# Reshaping a nanobody against a DUF1573 domain-containing protein

The target is a DUF1573 domain-containing protein from Bacteroidota.

Target sequence (possibly a single domain): MKKHLYSLMILSLMTLGLNAQDNSKKAPAANPNAPEISFESEMHDYGTIPYGGNGTYEFKFTNTGKEPLVISNARGSCGCTVPSWPKEPILKGHTGVINVHYDTKRPGPFTKTVTVSSNGTTAEKVLTIKGVVESKEQTESGTPVKKDNSMAPKETSTPFAN

Starting nanobody (numbered sequentially, not by an antibody scheme): QVQLQESGGGLVQPGGSLRLSCAASGFTLSNYVNYWVRQAPEKGLEWVSTIRPSGGKTYYKDSVKGRFTVSRDNAKNTLYLQMNSLKPEDAAQYYCATILIRTGGREYRGQGTQVTVSS

Predicted complex (target, then binder):
Amino acid sequence: MKKHLYSLMILSLMTLGLNAQDNSKKAPAANPNAPEISFESEMHDYGTIPYGGNGTYEFKFTNTGKEPLVISNARGSCGCTVPSWPKEPILKGHTGVINVHYDTKRPGPFTKTVTVSSNGTTAEKVLTIKGVVESKEQTESGTPVKKDNSMAPKETSTPFAN
Amino acid sequence: QVQLQESGGGLVQPGGSLRLSCAASGFTLSNYVNYWVRQAPEKGLEWVSTIRPSGGKTYYKDSVKGRFTVSRDNAKNTLYLQMNSLKPEDAAQYYCATILIRTGGREYRGQGTQVTVSS
């Protein structure tokens, strides 16, 4: 048996390797332990809120992967929607929050998004906020806060009115 | 070949200082997020400090803020952790780590270096 048979067998293994292993030998394998960002909810509805009311919400998430999750950015779809995020890596099974602040001095219905970027297997997660902000006139037409429930003619600015 | 090699651990008294080093090879540290984590014998892995790429902004676990300083020497491709005012609760195996792959990113972690704090 000749060295040419070994050369042909080596070449055949190389051609099979080329078809199947072209990038696999130089590229790292898929990461079965990759971090994964998992939100309890990806949407929040504020309902109807008074002009200048509370536009803050926390989107809670867990790293359901095995390796540390690093959030690189979070960006609102407009300047009216301002996110903040944890800067530390979120270890396996630990939780974090994406804080969102909506500018509620913008009357009318709204639907806005926050795009959260990370090293997770889902590189970008889209969070949605929606609601309706009362006009300044609707909010200001209420009577002074009296903490009674008998105010029938209009919405009041009580702490429980939203 | 991607490698991270920690050094500079040892025994120190409470209130003492140590500087940990992490020499990187096979990649450029400043292009990626670099961080320190630690593990005490009966505890899970705990994040300590992060330095981000490019601008080098740093972040710390609250319990080490003001005592620990993370830094990076880009010319030496080396990550550092300066640890001052060490406490018994800081005793742990310290690891440097980097995430090289963006999506589904693989963490590379060194072998670790032991920090022991005893009176």

Every structure and outcome here is a computer prediction, with nothing measured in a lab.

## 1. E107K

In the binder's CDR3, E107 rests against target P68 and hydrogen-bonds through its backbone to target E67. With lysine, predicted affinity decreases sharply. The model cannot place the variant reliably, so no contacts explain the loss, but a positive charge near E67 is evidently not enough. The starting design remains the baseline.

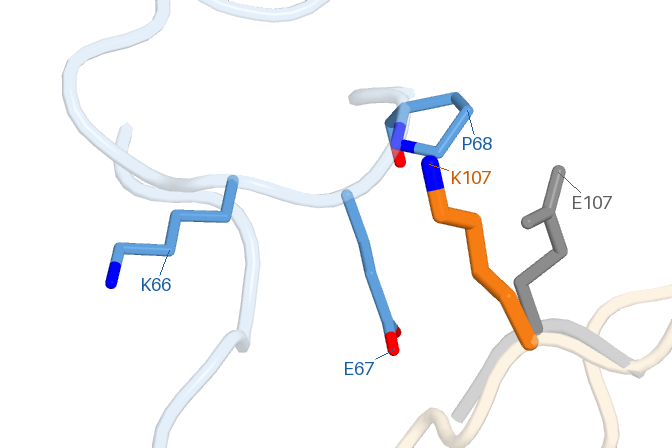
E107K laid onto the baseline pose, with the old side chain gray, the new one orange and target K66, E67 and P68 blue. These views use one predicted model apiece and draw its polar contacts as dashes; only those that persist from model to model count as bonds in the text.

## 2. R106S

CDR3 residue R106 only grazes target A29, A30, N31 and E67. Serine is predicted to be neutral and is not kept. It retains just a faint contact with E67, suggesting that arginine's reach adds little in this design.

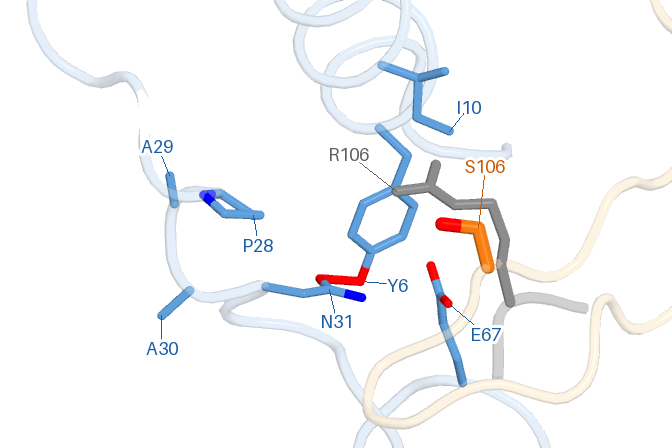
R106S near target A29, A30, N31 and E67.

## 3. Y59D

In CDR2, Y59 lies against target K87. Aspartate makes the design less likely to bind, by the model, and is dropped. No dependable pose emerges. Although aspartate could pair with lysine, it probably cannot replace the broad surface that a ring offers.

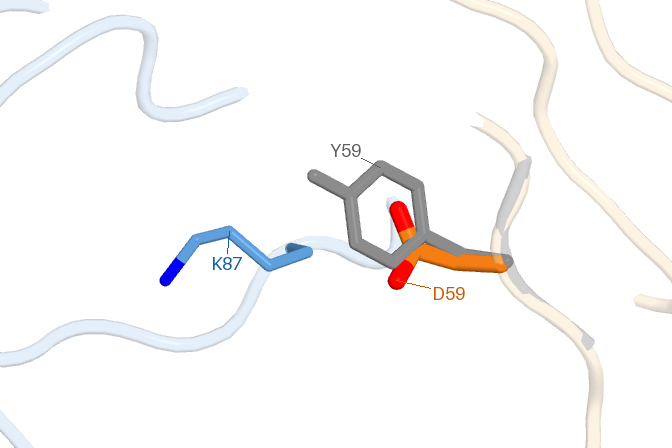
Y59D laid onto the baseline pose beside target K87.

## 4. G105M

The backbone of CDR3 residue G105 hydrogen-bonds to target N31 and to the backbone of target N119. Methionine is predicted to be strongly deleterious, so glycine stays. The variant's placement is uncertain, but a loop lying this close to the target may have no room for a side chain.

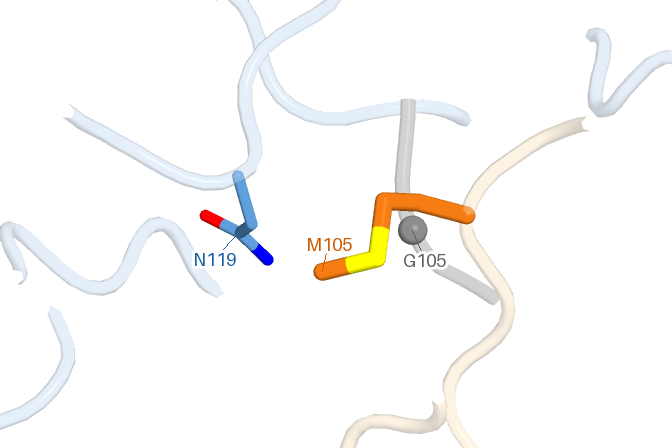
G105M laid onto the baseline pose beside target N119.

## 5. S30R

S30, in CDR1, has no consistent contact with the target. With arginine the modelled interface improves, and S30R joins the baseline.

R30 makes no steady contact either. Elsewhere, binder T50 meets target P89, binder I99 shifts from target N119 to P68, and binder E107 sits close to the similarly charged target E67. The benefit may be indirect, and the contacts do not explain it.

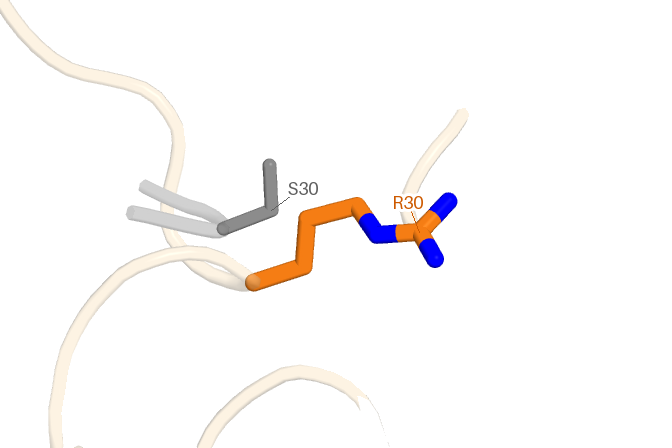
S30R, with no target residue near enough to draw.

## 6. G105N

In the new baseline, binder G105 only brushes target N31, P35, E67 and N119. Predicted affinity is far lower with asparagine, which is discarded. The model finds no convincing pose. Since polar and hydrophobic replacements both fare badly, glycine's small size or backbone freedom is probably what matters.

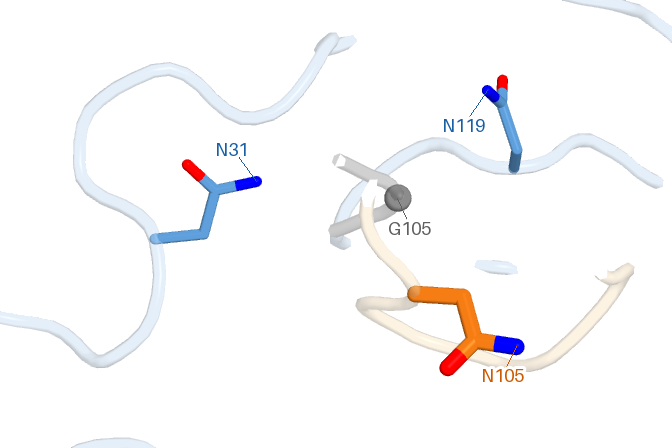
G105N with target N31 and N119.

## 7. T103Q

CDR3 residue T103 sits against target T121 and A123. The modelled interface deteriorates with glutamine, leaving the baseline unchanged.

Q103 has no stable partner, and contacts shift elsewhere. Binder Y35 and I99 leave target P68 and binder T50 leaves target P89, while new contacts form at target V70 and N119. A long, flexible side chain may fit this spot less well than a compact one.

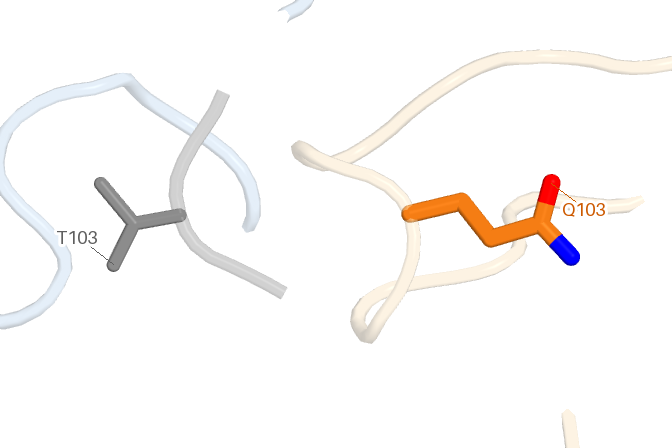
T103Q with the old binder laid onto the new pose and no target residue close enough to draw.

## 8. R52D

R52, in CDR2, lightly contacts target V70, I71, S72 and K87. Aspartate is predicted to be deleterious and is not adopted.

D52 loses those contacts, and binder Y35 and I99 again leave target P68. Binder V33 and Y35 meet target V70, and binder T50 trades target P89 for a hydrogen bond to the K87 backbone. Arginine may help orient the binder despite its light touch.

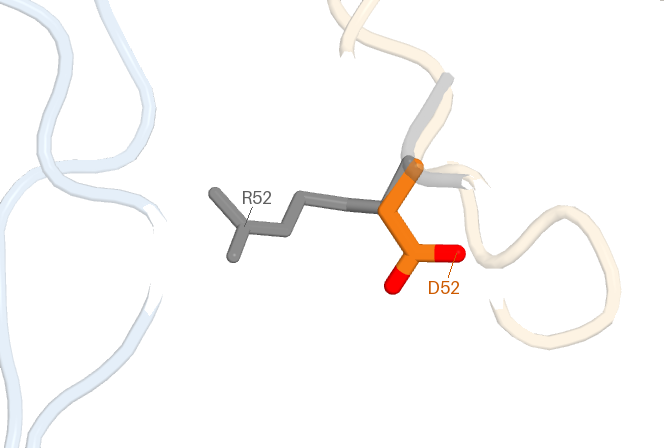
R52D with the old binder laid onto the new pose and no target residue within drawing range.

## 9. R52S

The same arginine, at the edge of target V70, I71, S72 and K87, now becomes serine. Predicted affinity decreases steeply, so R52 stays.

S52 has no lasting contact, and the same contacts with target P68 and P89 disappear. Because uncharged serine also does harm, losing arginine is a likelier cause in both steps than gaining a negative charge.

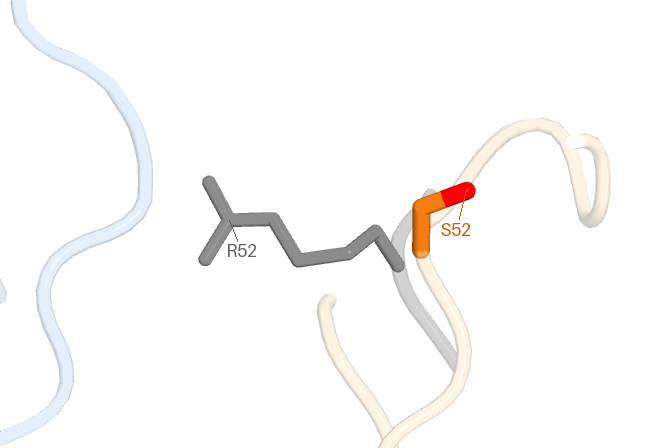
R52S with the old binder laid onto the new pose and no target residue near enough to show.

## 10. Y35T

CDR1 residue Y35 lies against target P68 and P89. With threonine the design is much less likely to bind, by the model, and is set aside. It has no reliable pose. Aromatic rings stack well against proline, and threonine is probably too short to span the pair.

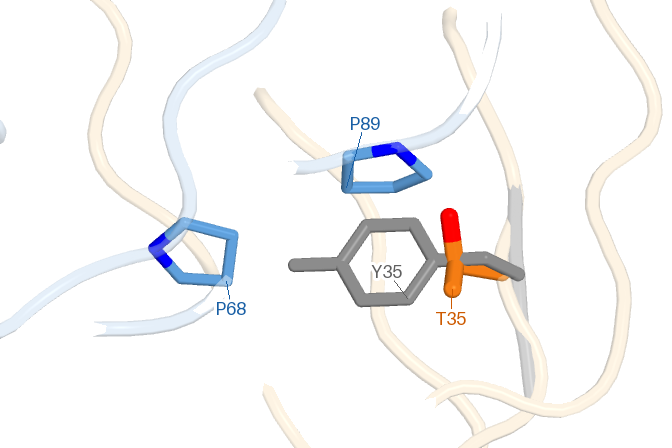
Y35T laid onto the baseline pose with target P68 and P89.

## 11. I99W

In CDR3, I99 makes hydrophobic contact with target P68 and V70. Tryptophan is predicted to be highly deleterious, and isoleucine is retained. The model cannot settle on a placement, plausibly because the large ring overfills the space.

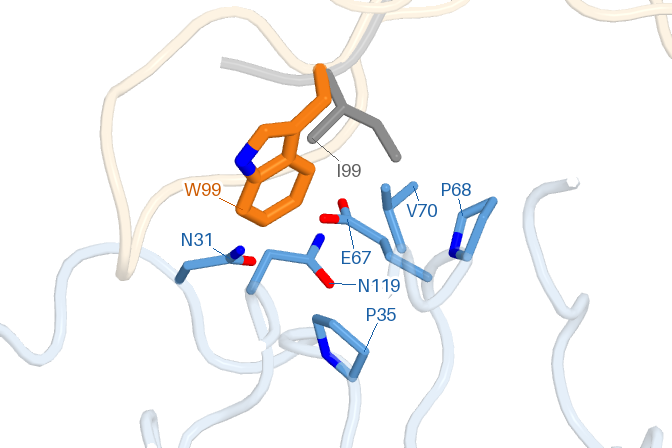
I99W laid onto the baseline pose near target E67, P68, V70 and N119.

## 12. R52S/T103G

Binder R52 skims target V70, I71, S72 and K87, while binder T103 rests on target T121 and A123. With both replaced, the modelled interface deteriorates badly, and neither substitution is kept.

S52 has no steady partner, G103 only grazes target S118 to T121 and A123, and contacts with target P68 and P89 are lost again. R52S alone already causes a large loss, so glycine's share is unclear.

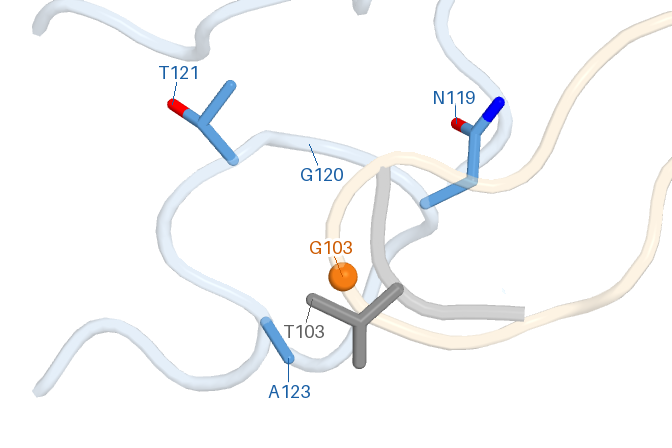
T103G with target N119, G120, T121 and A123.

## 13. Y59S/R106H

Binder Y59 leans on target K87. In this baseline, binder R106 hydrogen-bonds to the backbone of target A30 and lies against N31. Predicted affinity is much lower for the pair of substitutions, so the baseline stands.

S59 gives up K87 and merely brushes target E88, while H106 keeps N31 but loses the hydrogen bond. Losing the tyrosine would fit step 3, but either substitution could contribute.

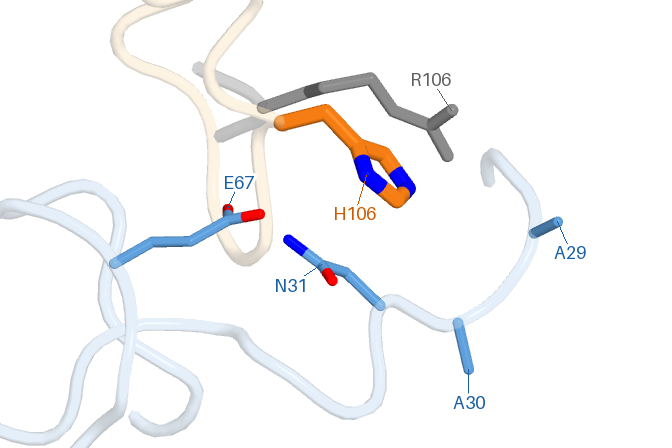
R106H with target A29, A30, N31 and E67.

## 14. G104A

The backbone of CDR3 residue G104 hydrogen-bonds to target N31 and to the backbones of N119 and G120. Predicted affinity decreases with alanine, which is not carried forward.

A104 keeps only a slight contact with N119, and binder T103 comes away from target T121 and A123. Even a methyl group seems enough to disturb the loop's close fit.

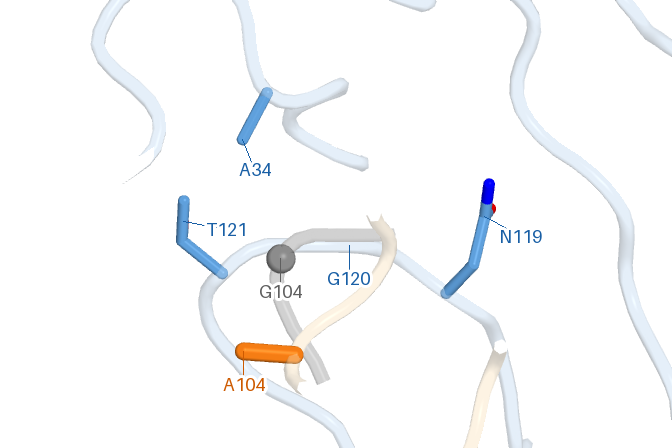
G104A with target A34, N119, G120 and T121.

## 15. T103P

Binder T103, resting on target T121 and A123, becomes proline. Predicted affinity increases, and this variant becomes the baseline.

P103 keeps the A123 contact, binder I99 regains target N119, and the charge of binder E107 is no longer close to target E67. Proline is compact, unlike glutamine, and restricts the backbone, so it may hold CDR3 in a suitable shape.

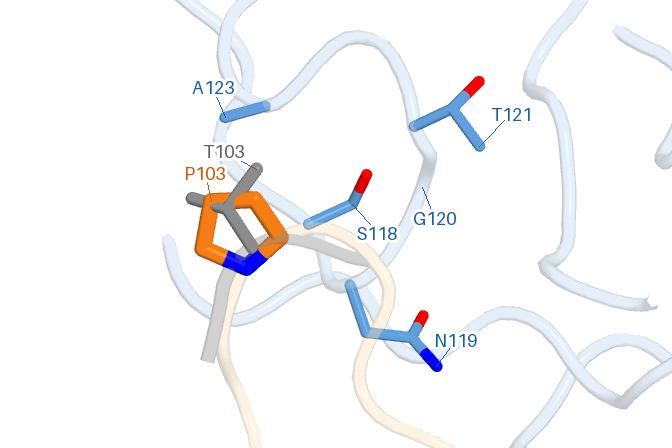
T103P with target S118, N119, G120, T121 and A123.

## 16. I101L

CDR3 residue I101 sits against target V70 and S72. Predicted affinity is essentially unchanged with leucine, so the baseline stays as it is. L101 touches the same residues, and binder G105 gains a backbone-to-backbone hydrogen bond with target N119. The site appears to accept either hydrophobic isomer.

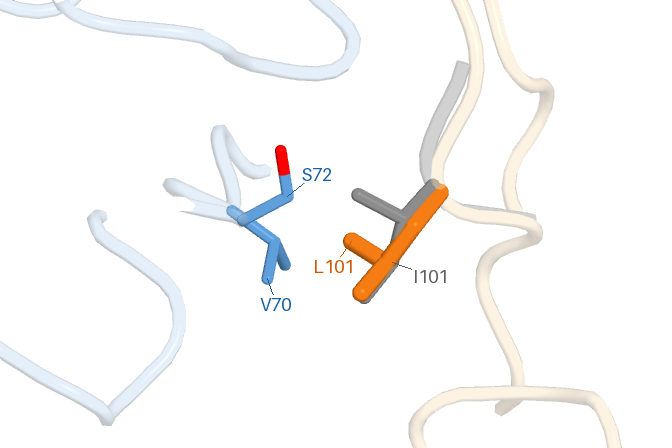
I101L with target V70 and S72.

## 17. L100S/I101L

In CDR3, L100 only just reaches target N119, while I101 contacts target V70 and S72. Together the substitutions are predicted to be beneficial, and both enter the baseline.

The S100 backbone hydrogen-bonds to N119, and L101 keeps V70. Binder V37 meets target L91 and the binder G105 backbone bonds to target N31 in place of N119, while binder I99 loses V70 and N119. Since I101L alone is neutral, the gain probably comes from L100S, perhaps in concert with L101. A smaller side chain may let the backbone settle against the target.

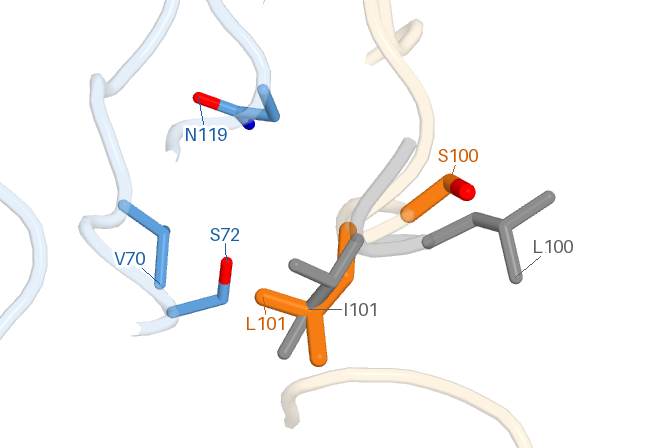
L100S/I101L with target V70, S72 and N119.

## 18. G104I/E107D

Binder G104 makes backbone hydrogen bonds to target N31 and N119. Binder E107 lies against target E67 and P68, its backbone bonded to E67 despite their like charges. The double variant is far less likely to bind, by the model, and is dropped.

It has no trustworthy pose. Step 14 makes bulk at position 104 a likely cause, though the effect of shortening E107 cannot be separated.

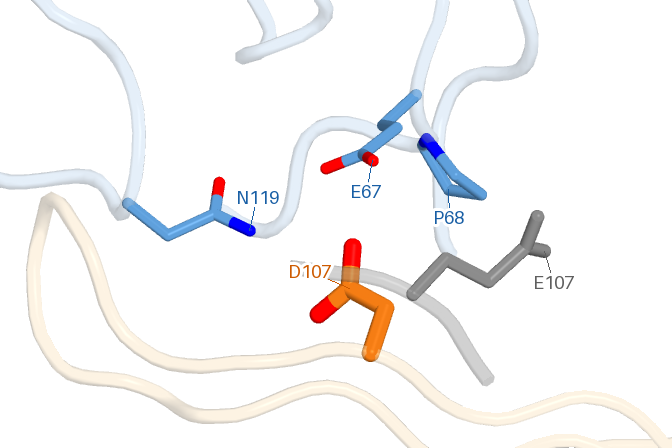
E107D with target E67, P68 and N119.

## The resulting design

The best design carries S30R/L100S/I101L/T103P. Its predicted affinity is far higher than the starting nanobody's, and its interface is modelled with confidence.

Final sequence: QVQLQESGGGLVQPGGSLRLSCAASGFTLRNYVNYWVRQAPEKGLEWVSTIRPSGGKTYYKDSVKGRFTVSRDNAKNTLYLQMNSLKPEDAAQYYCATISLRPGGREYRGQGTQVTVSS

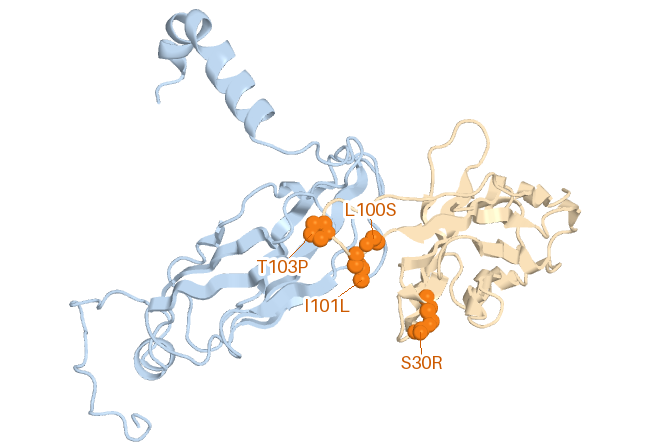
The final complex, with the target pale blue, the binder pale orange and the substituted side chains as orange spheres.

## What this target wants from a binder

The predictions favor a CDR3 that hydrogen-bonds through its backbone to target N31 and N119. That means glycine at binder positions 104 and 105, a compact proline at 103 against target A123, and serine at 100, tested only alongside L101. Aliphatic side chains suit binder position 99, against target P68, and 101, against target V70.

They also favor aromatic surfaces outside that loop, with binder Y35 across target P68 and P89 and binder Y59 against target K87. Binder V37, W47 and T50 cover the target's E88, P89 and L91 patch, although they were never varied. Binder R52 is worth keeping, as it ends up hydrogen-bonded to the backbones of target I71 and K87. Binder R30 is favored without any steady contact.

The predictions argue against adding side chains to the two glycines, putting a bulky ring at 99 or glutamine at 103, and shrinking Y35, R52 or Y59. They also caution against matching charges by proximity alone: E107K and Y59D each offer a nearby target residue the opposite charge, and both lower predicted affinity.